The target is a pyridine nucleotide-disulfide oxidoreductase from Rhodococcus, or possibly one domain of it.

Target sequence: MNDTADRLQALYDSTPDARLVLVEGELVLDVPEKSGDESQDDVAVVVVTRAALTERLQDAGGFSRAALEDFAPVVDDIAAKLGA

Starting minibinder: DIEDIFEELIEIFEELAEENSDPALEFIFEQAKEEAERYREKAASSSPEEAVRFLKRLVRRYKRLIEALAKQFGGNTPLAEYLQKIQALEAEVQ

Predicted complex (target, then binder):
């Protein structure tokens, strides 16, 4: 079971402006509307954006679940470094 | 000048990404650089007031990021120098 890879999957399947943020030590999918202003969650620490995820998957040769699972430990490390 | 501040932020993130061999730090700083570039493009087609708002949000977000990382590393790394730079940029955007 790879919960982080599942969250990365949800991020990939979401809109281009989506991101994973830390809320109470957990990765939470944040999907802003057209506001472009995430001010109500300005205090939330951004771990990974959909744009950055897409670019990393392109560099890895395209989308695959295996690529998400390979990236998940890096995302977990980022979250831990940011106080998760 | 808003454009100069964007360029300075992008350079900070680019340098931080290049100075780190840690995959997590490399990723997060490269991500910050790319987000700053996207905000810069958006600001270019926005009113000056909106452009300043985008810049303020970007600076605040990444100042908090660098502060969190500096706390983890005890503040004895190049992060302290970059934190000082971003704090100066925050004051300019005010």
């Amino acid at each position: 079971m790879n919960d982080t890879a599942d969250r990365l999957q949800a991020l990939y399947d979401s809109t281009p402006d989506a991101r994973l943020v830390l809320v109470e030590g957990e990765l939470v999918l944040d999907v802003p509307e057209k506001s472009g202003d995430e001010s109500q969650d300005d205090v939330a620490v951004v771990v990974v954006t959909r744009a950055a995820l897409t670019e990393r998957l392109q560099d890895a040769g395209g989308f695959s679940r295996a690529a998400l699972e390979d990236f998940a430990p890096v995302v977990d490390d980022i979250a831990a470094k940011l106080g998760a | 000048d808003i454009e100069d501040i964007f360029e300075e932020l992008i350079e900070i993130f680019e340098e931080l990404a290049e100075e780190n061999s840690d995959p997590a730090l490399e990723f997060i700083f490269e991500q910050a650089k790319e987000e700053a570039e996207r905000y810069r493009e958006k600001a270019a087609s926005s009113s000056p007031e909106e452009a300043v708002r985008f810049l303020k949000r970007l600076v605040r977000r990444y100042k908090r990021l660098i502060e969190a990382l500096a706390k983890q590393f005890g503040g004895n790394t190049p992060l302290a120098e970059y934190l000082q730079k971003i704090q100066a940029l925050e004051a300019e955007v005010q």

Every structure and binding outcome here is a computed prediction, not a measurement.

The first candidate is A24H+K33L+Q72Y. Ala24, on the binder's second helix, rests against the target's Asp77, Ile78 and Lys81. Binder Gln72, on the third helix, also touches Lys81, while Lys33 has no steady contact. The binder bearing these swaps is predicted to engage the target more tightly than the starting design, and becomes the running best. His24 hydrogen-bonds to target Asp77 and reaches Val74, Tyr72 keeps the Lys81 contact, and Leu33 stays clear. The new hydrogen bond plausibly helps, though the swaps share the credit.

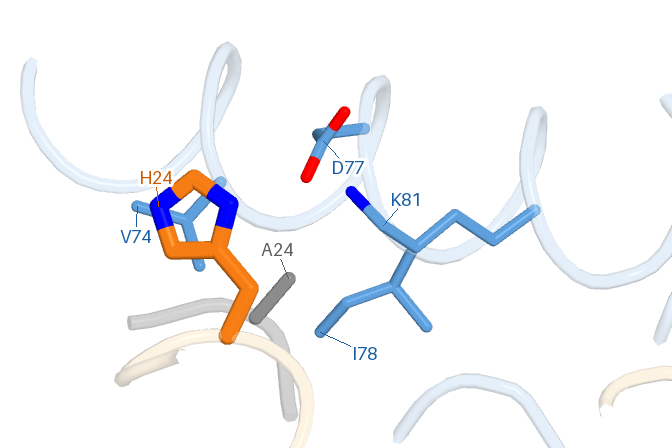
A24H beside target Val74, Asp77, Ile78 and Lys81, with the old side chain gray, the new one orange and target residues blue. Each close-up shows one of several predicted models, with close polar atoms joined by dashes; a bond that most other predictions lack is treated as absent in the text.

Next comes E3M+F27Y+K42A. Binder Phe27 nestles among the target's Val48, Ala52, Phe71 and Ile78; Glu3 and Lys42 have no lasting partners. This binder is a much weaker predicted hit than the running best. It has no reliable docked position, perhaps because tyrosine brings a polar hydroxyl into a greasy pocket.

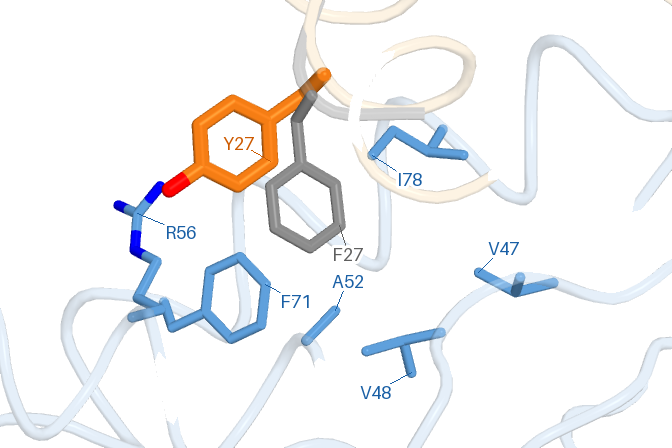
F27Y overlaid on the earlier pose, near target Val48, Ala52, Phe71 and Ile78.

In E37K+S46M+R64P, the only residue with a steady contact is Arg64, which hydrogen-bonds from the third helix to the backbone of target Val43. The variant's affinity is estimated to be far lower than that of the running best. No convincing complex emerges. Proline is the likely culprit, since it cannot donate that bond and tends to kink helices.

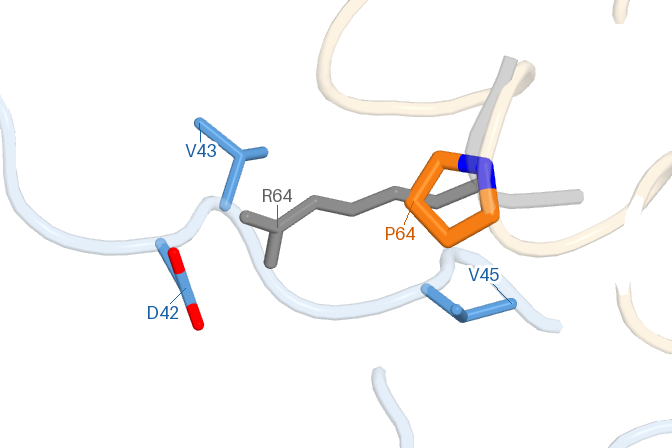
R64P overlaid on the earlier pose, near target Asp42, Val43 and Val45.

F27Y+R64P alters both the binder's pocket-filling ring and its link to target Val43. Predicted affinity falls sharply relative to the running best. The placement is again uncertain, and the blame cannot be divided.

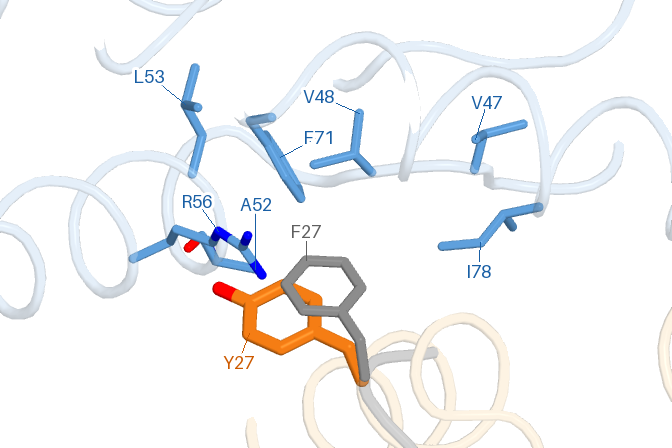
F27Y overlaid on the earlier pose, among target Val48, Ala52, Arg56, Phe71 and Ile78.

F27Y+Q31V also changes binder Gln31, which hydrogen-bonds to the backbone of target Val47 and Thr49 and lies against Val48, Thr49 and Ala52. This binder is predicted to underperform the running best. Tyr27 keeps only target Phe71, and Val31 merely grazes the surface. Valine cannot replace glutamine's side-chain hydrogen bonds, a probable loss that new contacts elsewhere do not offset.

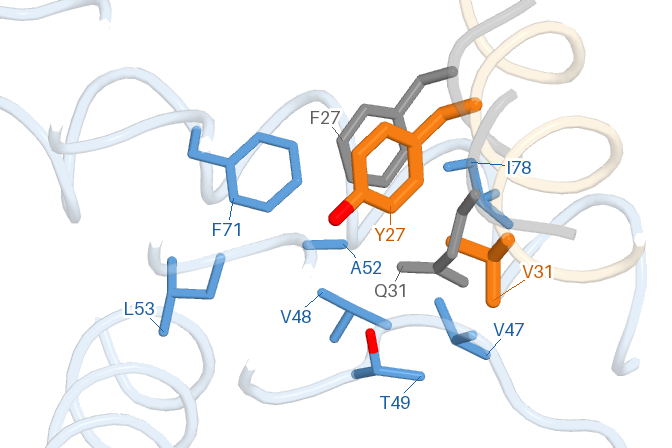
F27Y and Q31V with target Val47, Val48, Thr49, Ala52, Phe71 and Ile78.

E7D+E15G changes first-helix residues that have no steady hold on the target. The prediction is no real gain and no real loss, so the running best stays. The replacements also sit outside the interface, although binder Lys71 picks up target Ala84.

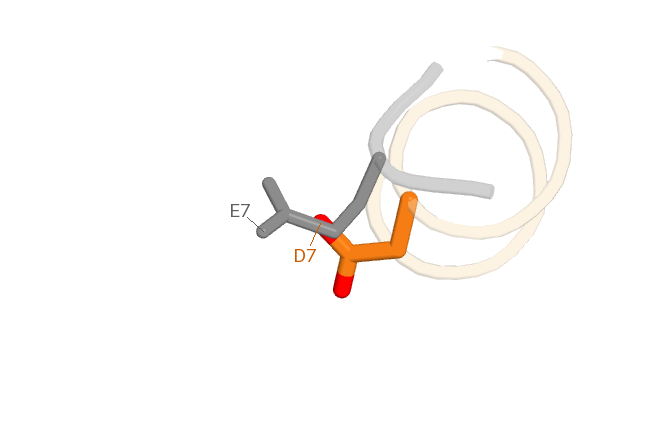
E7D, with no target residue near enough to draw.

F27Y+Q31V+R64P replaces the binder's pocket ring along with its links to the backbone of target Val43, Val47 and Thr49. The binder bearing it is predicted to engage the target far less tightly than the running best does. Unlike F27Y+Q31V, it finds no dependable pose, which points to added harm from the proline.

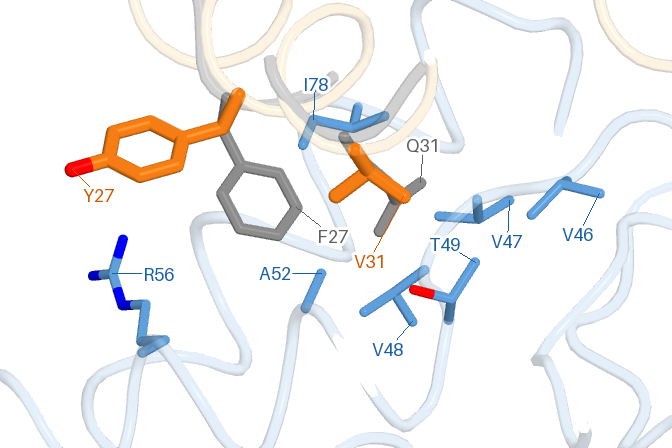
F27Y and Q31V overlaid on the earlier pose, near target Val47, Val48, Thr49 and Ile78.

In E34Q+R53D, binder Glu34 sits near the like-charged target Glu55, while Arg53 has no regular partner. The modelled binder is a comparable hit to the running best and is not kept. Gln34 hydrogen-bonds to Glu55 and Asp53 makes no steady contact, so easing that repulsion seems to buy little here.

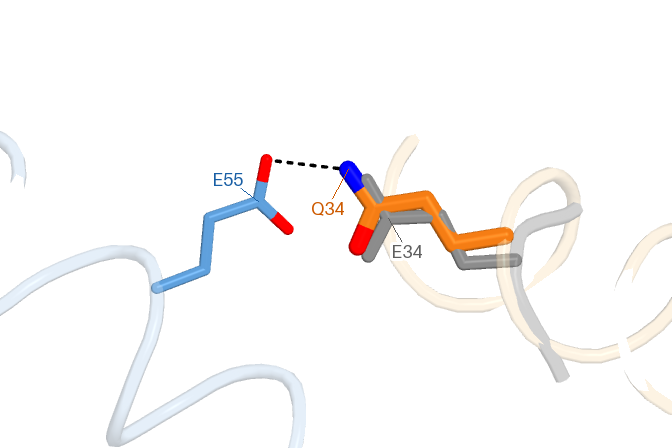
E34Q next to target Glu55.

E35A+Y72D changes binder Glu35, which just brushes target Thr49, and Tyr72, which leans on target Lys81. Its affinity is estimated to be far below that of the running best, with no trustworthy pose. Aspartate might seem a good partner for lysine, but it is short and a poor helix former, and may sacrifice useful packing. E35A could also contribute.

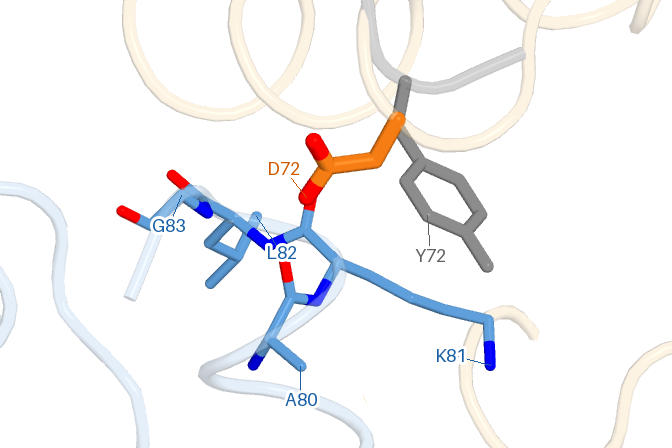
Y72D overlaid on the earlier pose, beside target Ala80, Lys81 and Leu82.

E34Y+R61I addresses like charges: binder Glu34 faces target Glu55, and binder Arg61 sits near target Arg19 while touching Val43 and Val46. Predicted affinity increases, making this the new running best. Tyr34 spreads over target Ala51, Ala52 and Glu55, and Ile61 keeps the Val46 contact without the charge. Binder Ile28 also gains target Leu82, and Glu35 hydrogen-bonds to target Thr49. Trading repulsion for packing is the likely benefit.

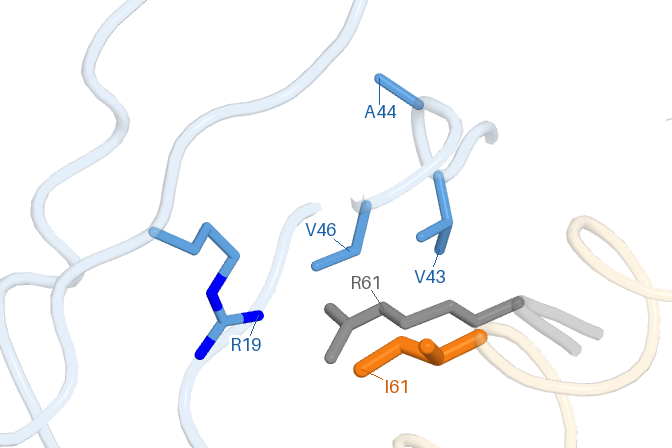
R61I with target Arg19, Val43, Ala44 and Val46.

I61R+R64P changes binder Ile61, resting on target Val46, and Arg64, which now lies along target Val43 and Val45 while keeping its hydrogen bond. This binder is predicted to underperform the running best by a wide margin. Arg61 faces target Arg19 again, Pro64 hardly reaches Val45, and the new Ile28 and Glu35 contacts vanish. Repulsion and a lost anchor probably combine.

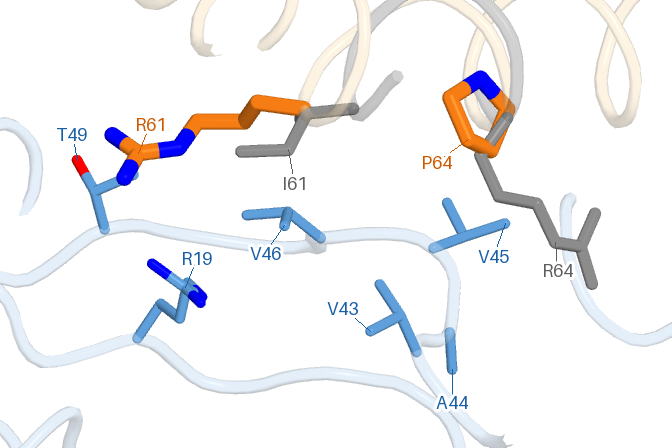
I61R and R64P near target Arg19, Val43, Val45 and Val46.

F27Y+Q31V+K42A revisits the binder's pocket ring and backbone-binding glutamine, plus Lys42, which by now forms a salt bridge with target Asp17 and a hydrogen bond with Ser35. It is predicted to bind worse and is dropped. Tyr27 stays in the pocket, but Val31 touches only target Ala52 and Ala42 has no partner. The missing polar bonds may matter more than the ring here.

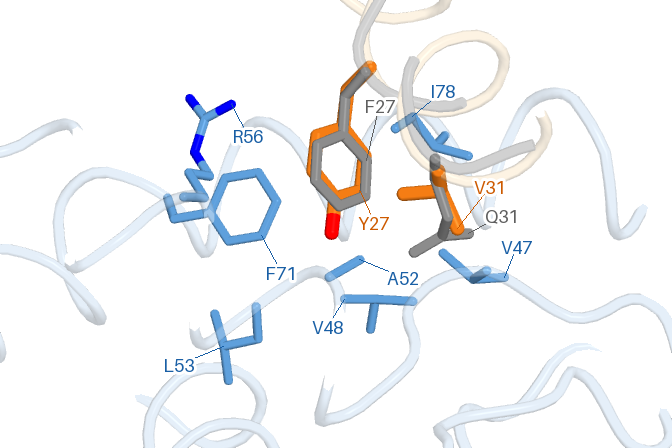
F27Y and Q31V among target Val47, Val48, Ala52, Arg56, Phe71 and Ile78.

F27Y+I61R+R64P alters the binder's contacts with the pocket, target Val46 and target Val43 together. The binder bearing it is expected to engage the target much less tightly than the running best does. No credible pose appears, so the contacts cannot single out a cause.

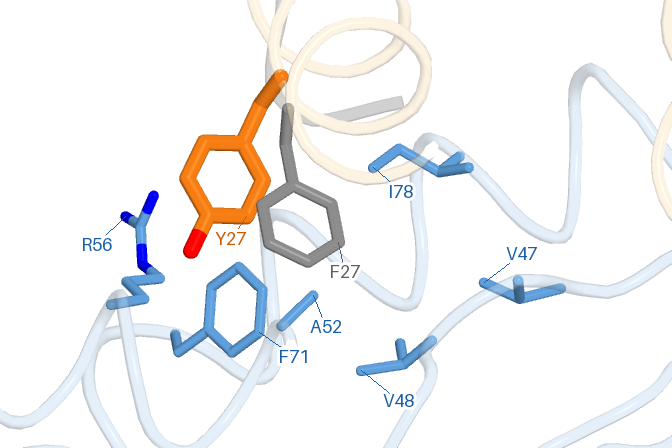
F27Y overlaid on the earlier pose, beside target Val48, Ala52, Arg56, Phe71 and Ile78.

E11K+I61R pairs binder Glu11, away from the interface, with Ile61 on target Val46. This binder is a weaker predicted hit than the running best. Lys11 makes no steady contact, Arg61 again approaches target Arg19, and binder Arg64 loses its backbone bond. With Tyr34 still present, this suggests that isoleucine at 61 earns its place.

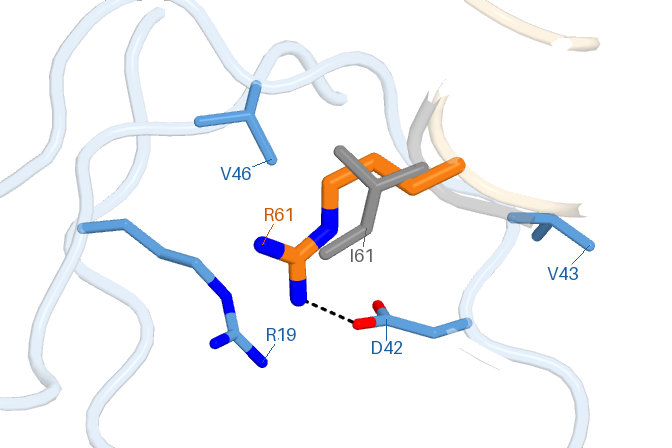
I61R near target Arg19, Asp42, Val43 and Val46.

F27Y+I61R+Y82L changes the binder's pocket ring, its Val46 contact and Tyr82, a fourth-helix residue with no steady target partner. Its affinity is estimated to be far lower than that of the running best. Tyr27 hydrogen-bonds to target Arg56 but leaves Val48 and Ala52, Arg61 crowds target Arg19, and binder Lys42 loses its salt bridge. Leu82 stays off the target. The hydroxyl's new bond apparently cannot cover these losses.

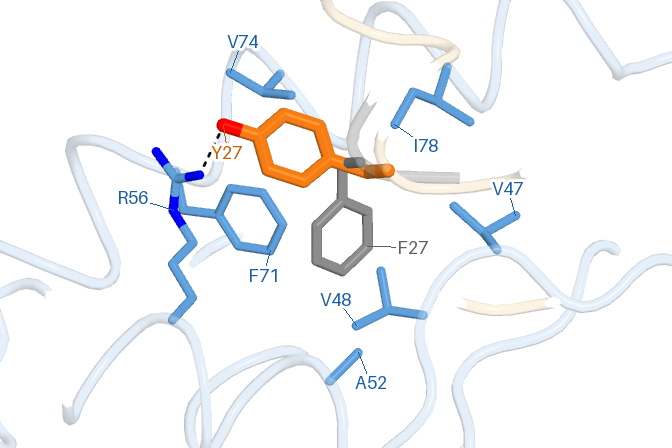
F27Y with target Val48, Ala52, Arg56, Phe71, Val74 and Ile78.

R60G+R64E replaces binder arginines that both lie against target Val43, with Arg64 also supplying the backbone bond. Predicted affinity decreases steeply from the running best. Gly60 loses contact and Glu64 only skims target Val45. Glycine may loosen the helix, and glutamate probably suits this acidic target loop poorly.

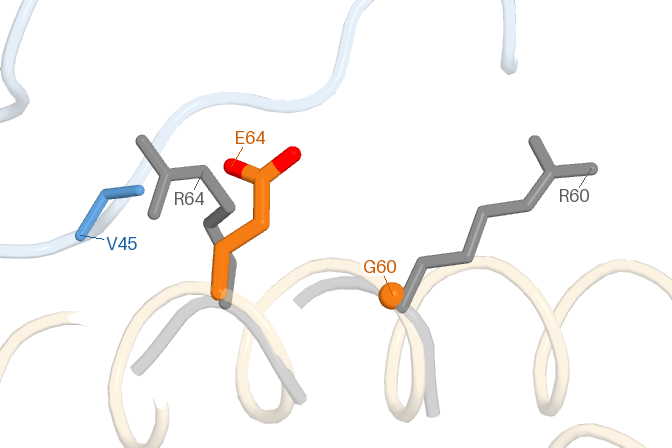
R60G and R64E near target Val45, with the old binder overlaid on the new pose.

I61R+R64P+V93A changes the binder residues on target Val46, Val43 and Val45, plus the non-contacting Val93. This binder is predicted to fall far short of the running best. Pro64 does touch Val43 and Val45, but without the hydrogen bond, while Arg61 loses Val46 and still faces Arg19. Ala93 remains clear. Packing at 64 seems insufficient to rescue this combination.

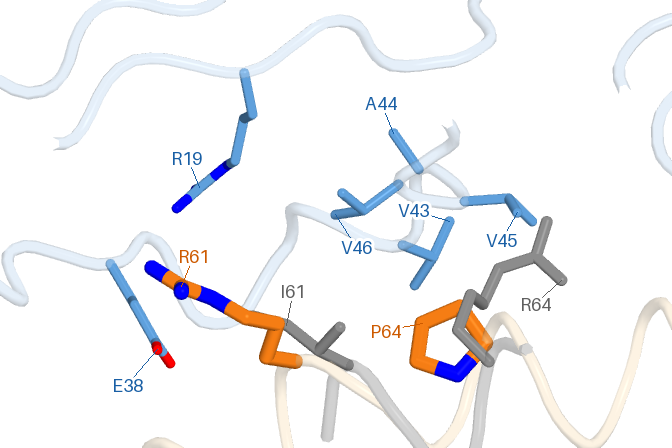
I61R and R64P near target Arg19, Val43, Val45 and Val46.

The best design overall carries A24H+K33L+E34Y+R61I+Q72Y. It has a confidently modelled interface and is predicted to bind far better than the start.

Final sequence: DIEDIFEELIEIFEELAEENSDPHLEFIFEQALYEAERYREKAASSSPEEAVRFLKRLVRIYKRLIEALAKYFGGNTPLAEYLQKIQALEAEVQ

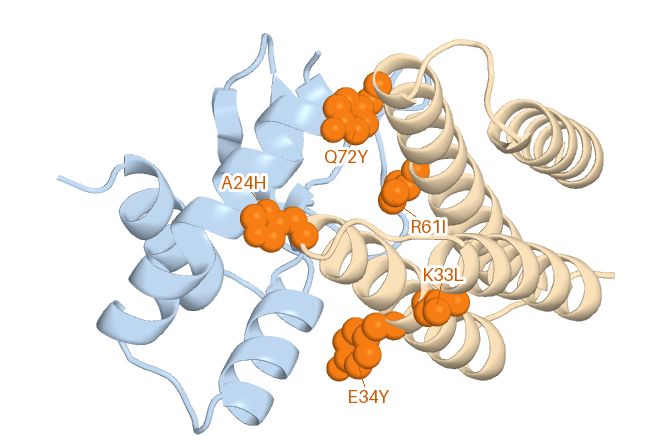
The final complex, with the target pale blue, the binder pale orange and side chains that differ from the start as orange spheres.

The predictions favor a binder that grips this target with its second and third helices. On the second, they favor phenylalanine at 27 in the pocket around target Phe71 and Ile78, supported by Ile28, and glutamine at 31 bonding to the backbone of target Val47 and Thr49. Histidine at 24 suits target Asp77, tyrosine at 34 covers target Ala51, Ala52 and Glu55, and binder Arg38 and Lys42 pair with target Asp17.

On the third helix, they favor a nonpolar residue at 61 on target Val46, arginines at 60 and 64 along target Val43, leucines at 65 and 69 on target Leu82, and a long side chain such as tyrosine at 72 against target Lys81. They disfavor positive charge at 61, proline or glutamate at 64, glycine at 60, tyrosine at 27, valine at 31 and aspartate at 72. These swaps all came in combinations, so the case against any one of them remains an inference.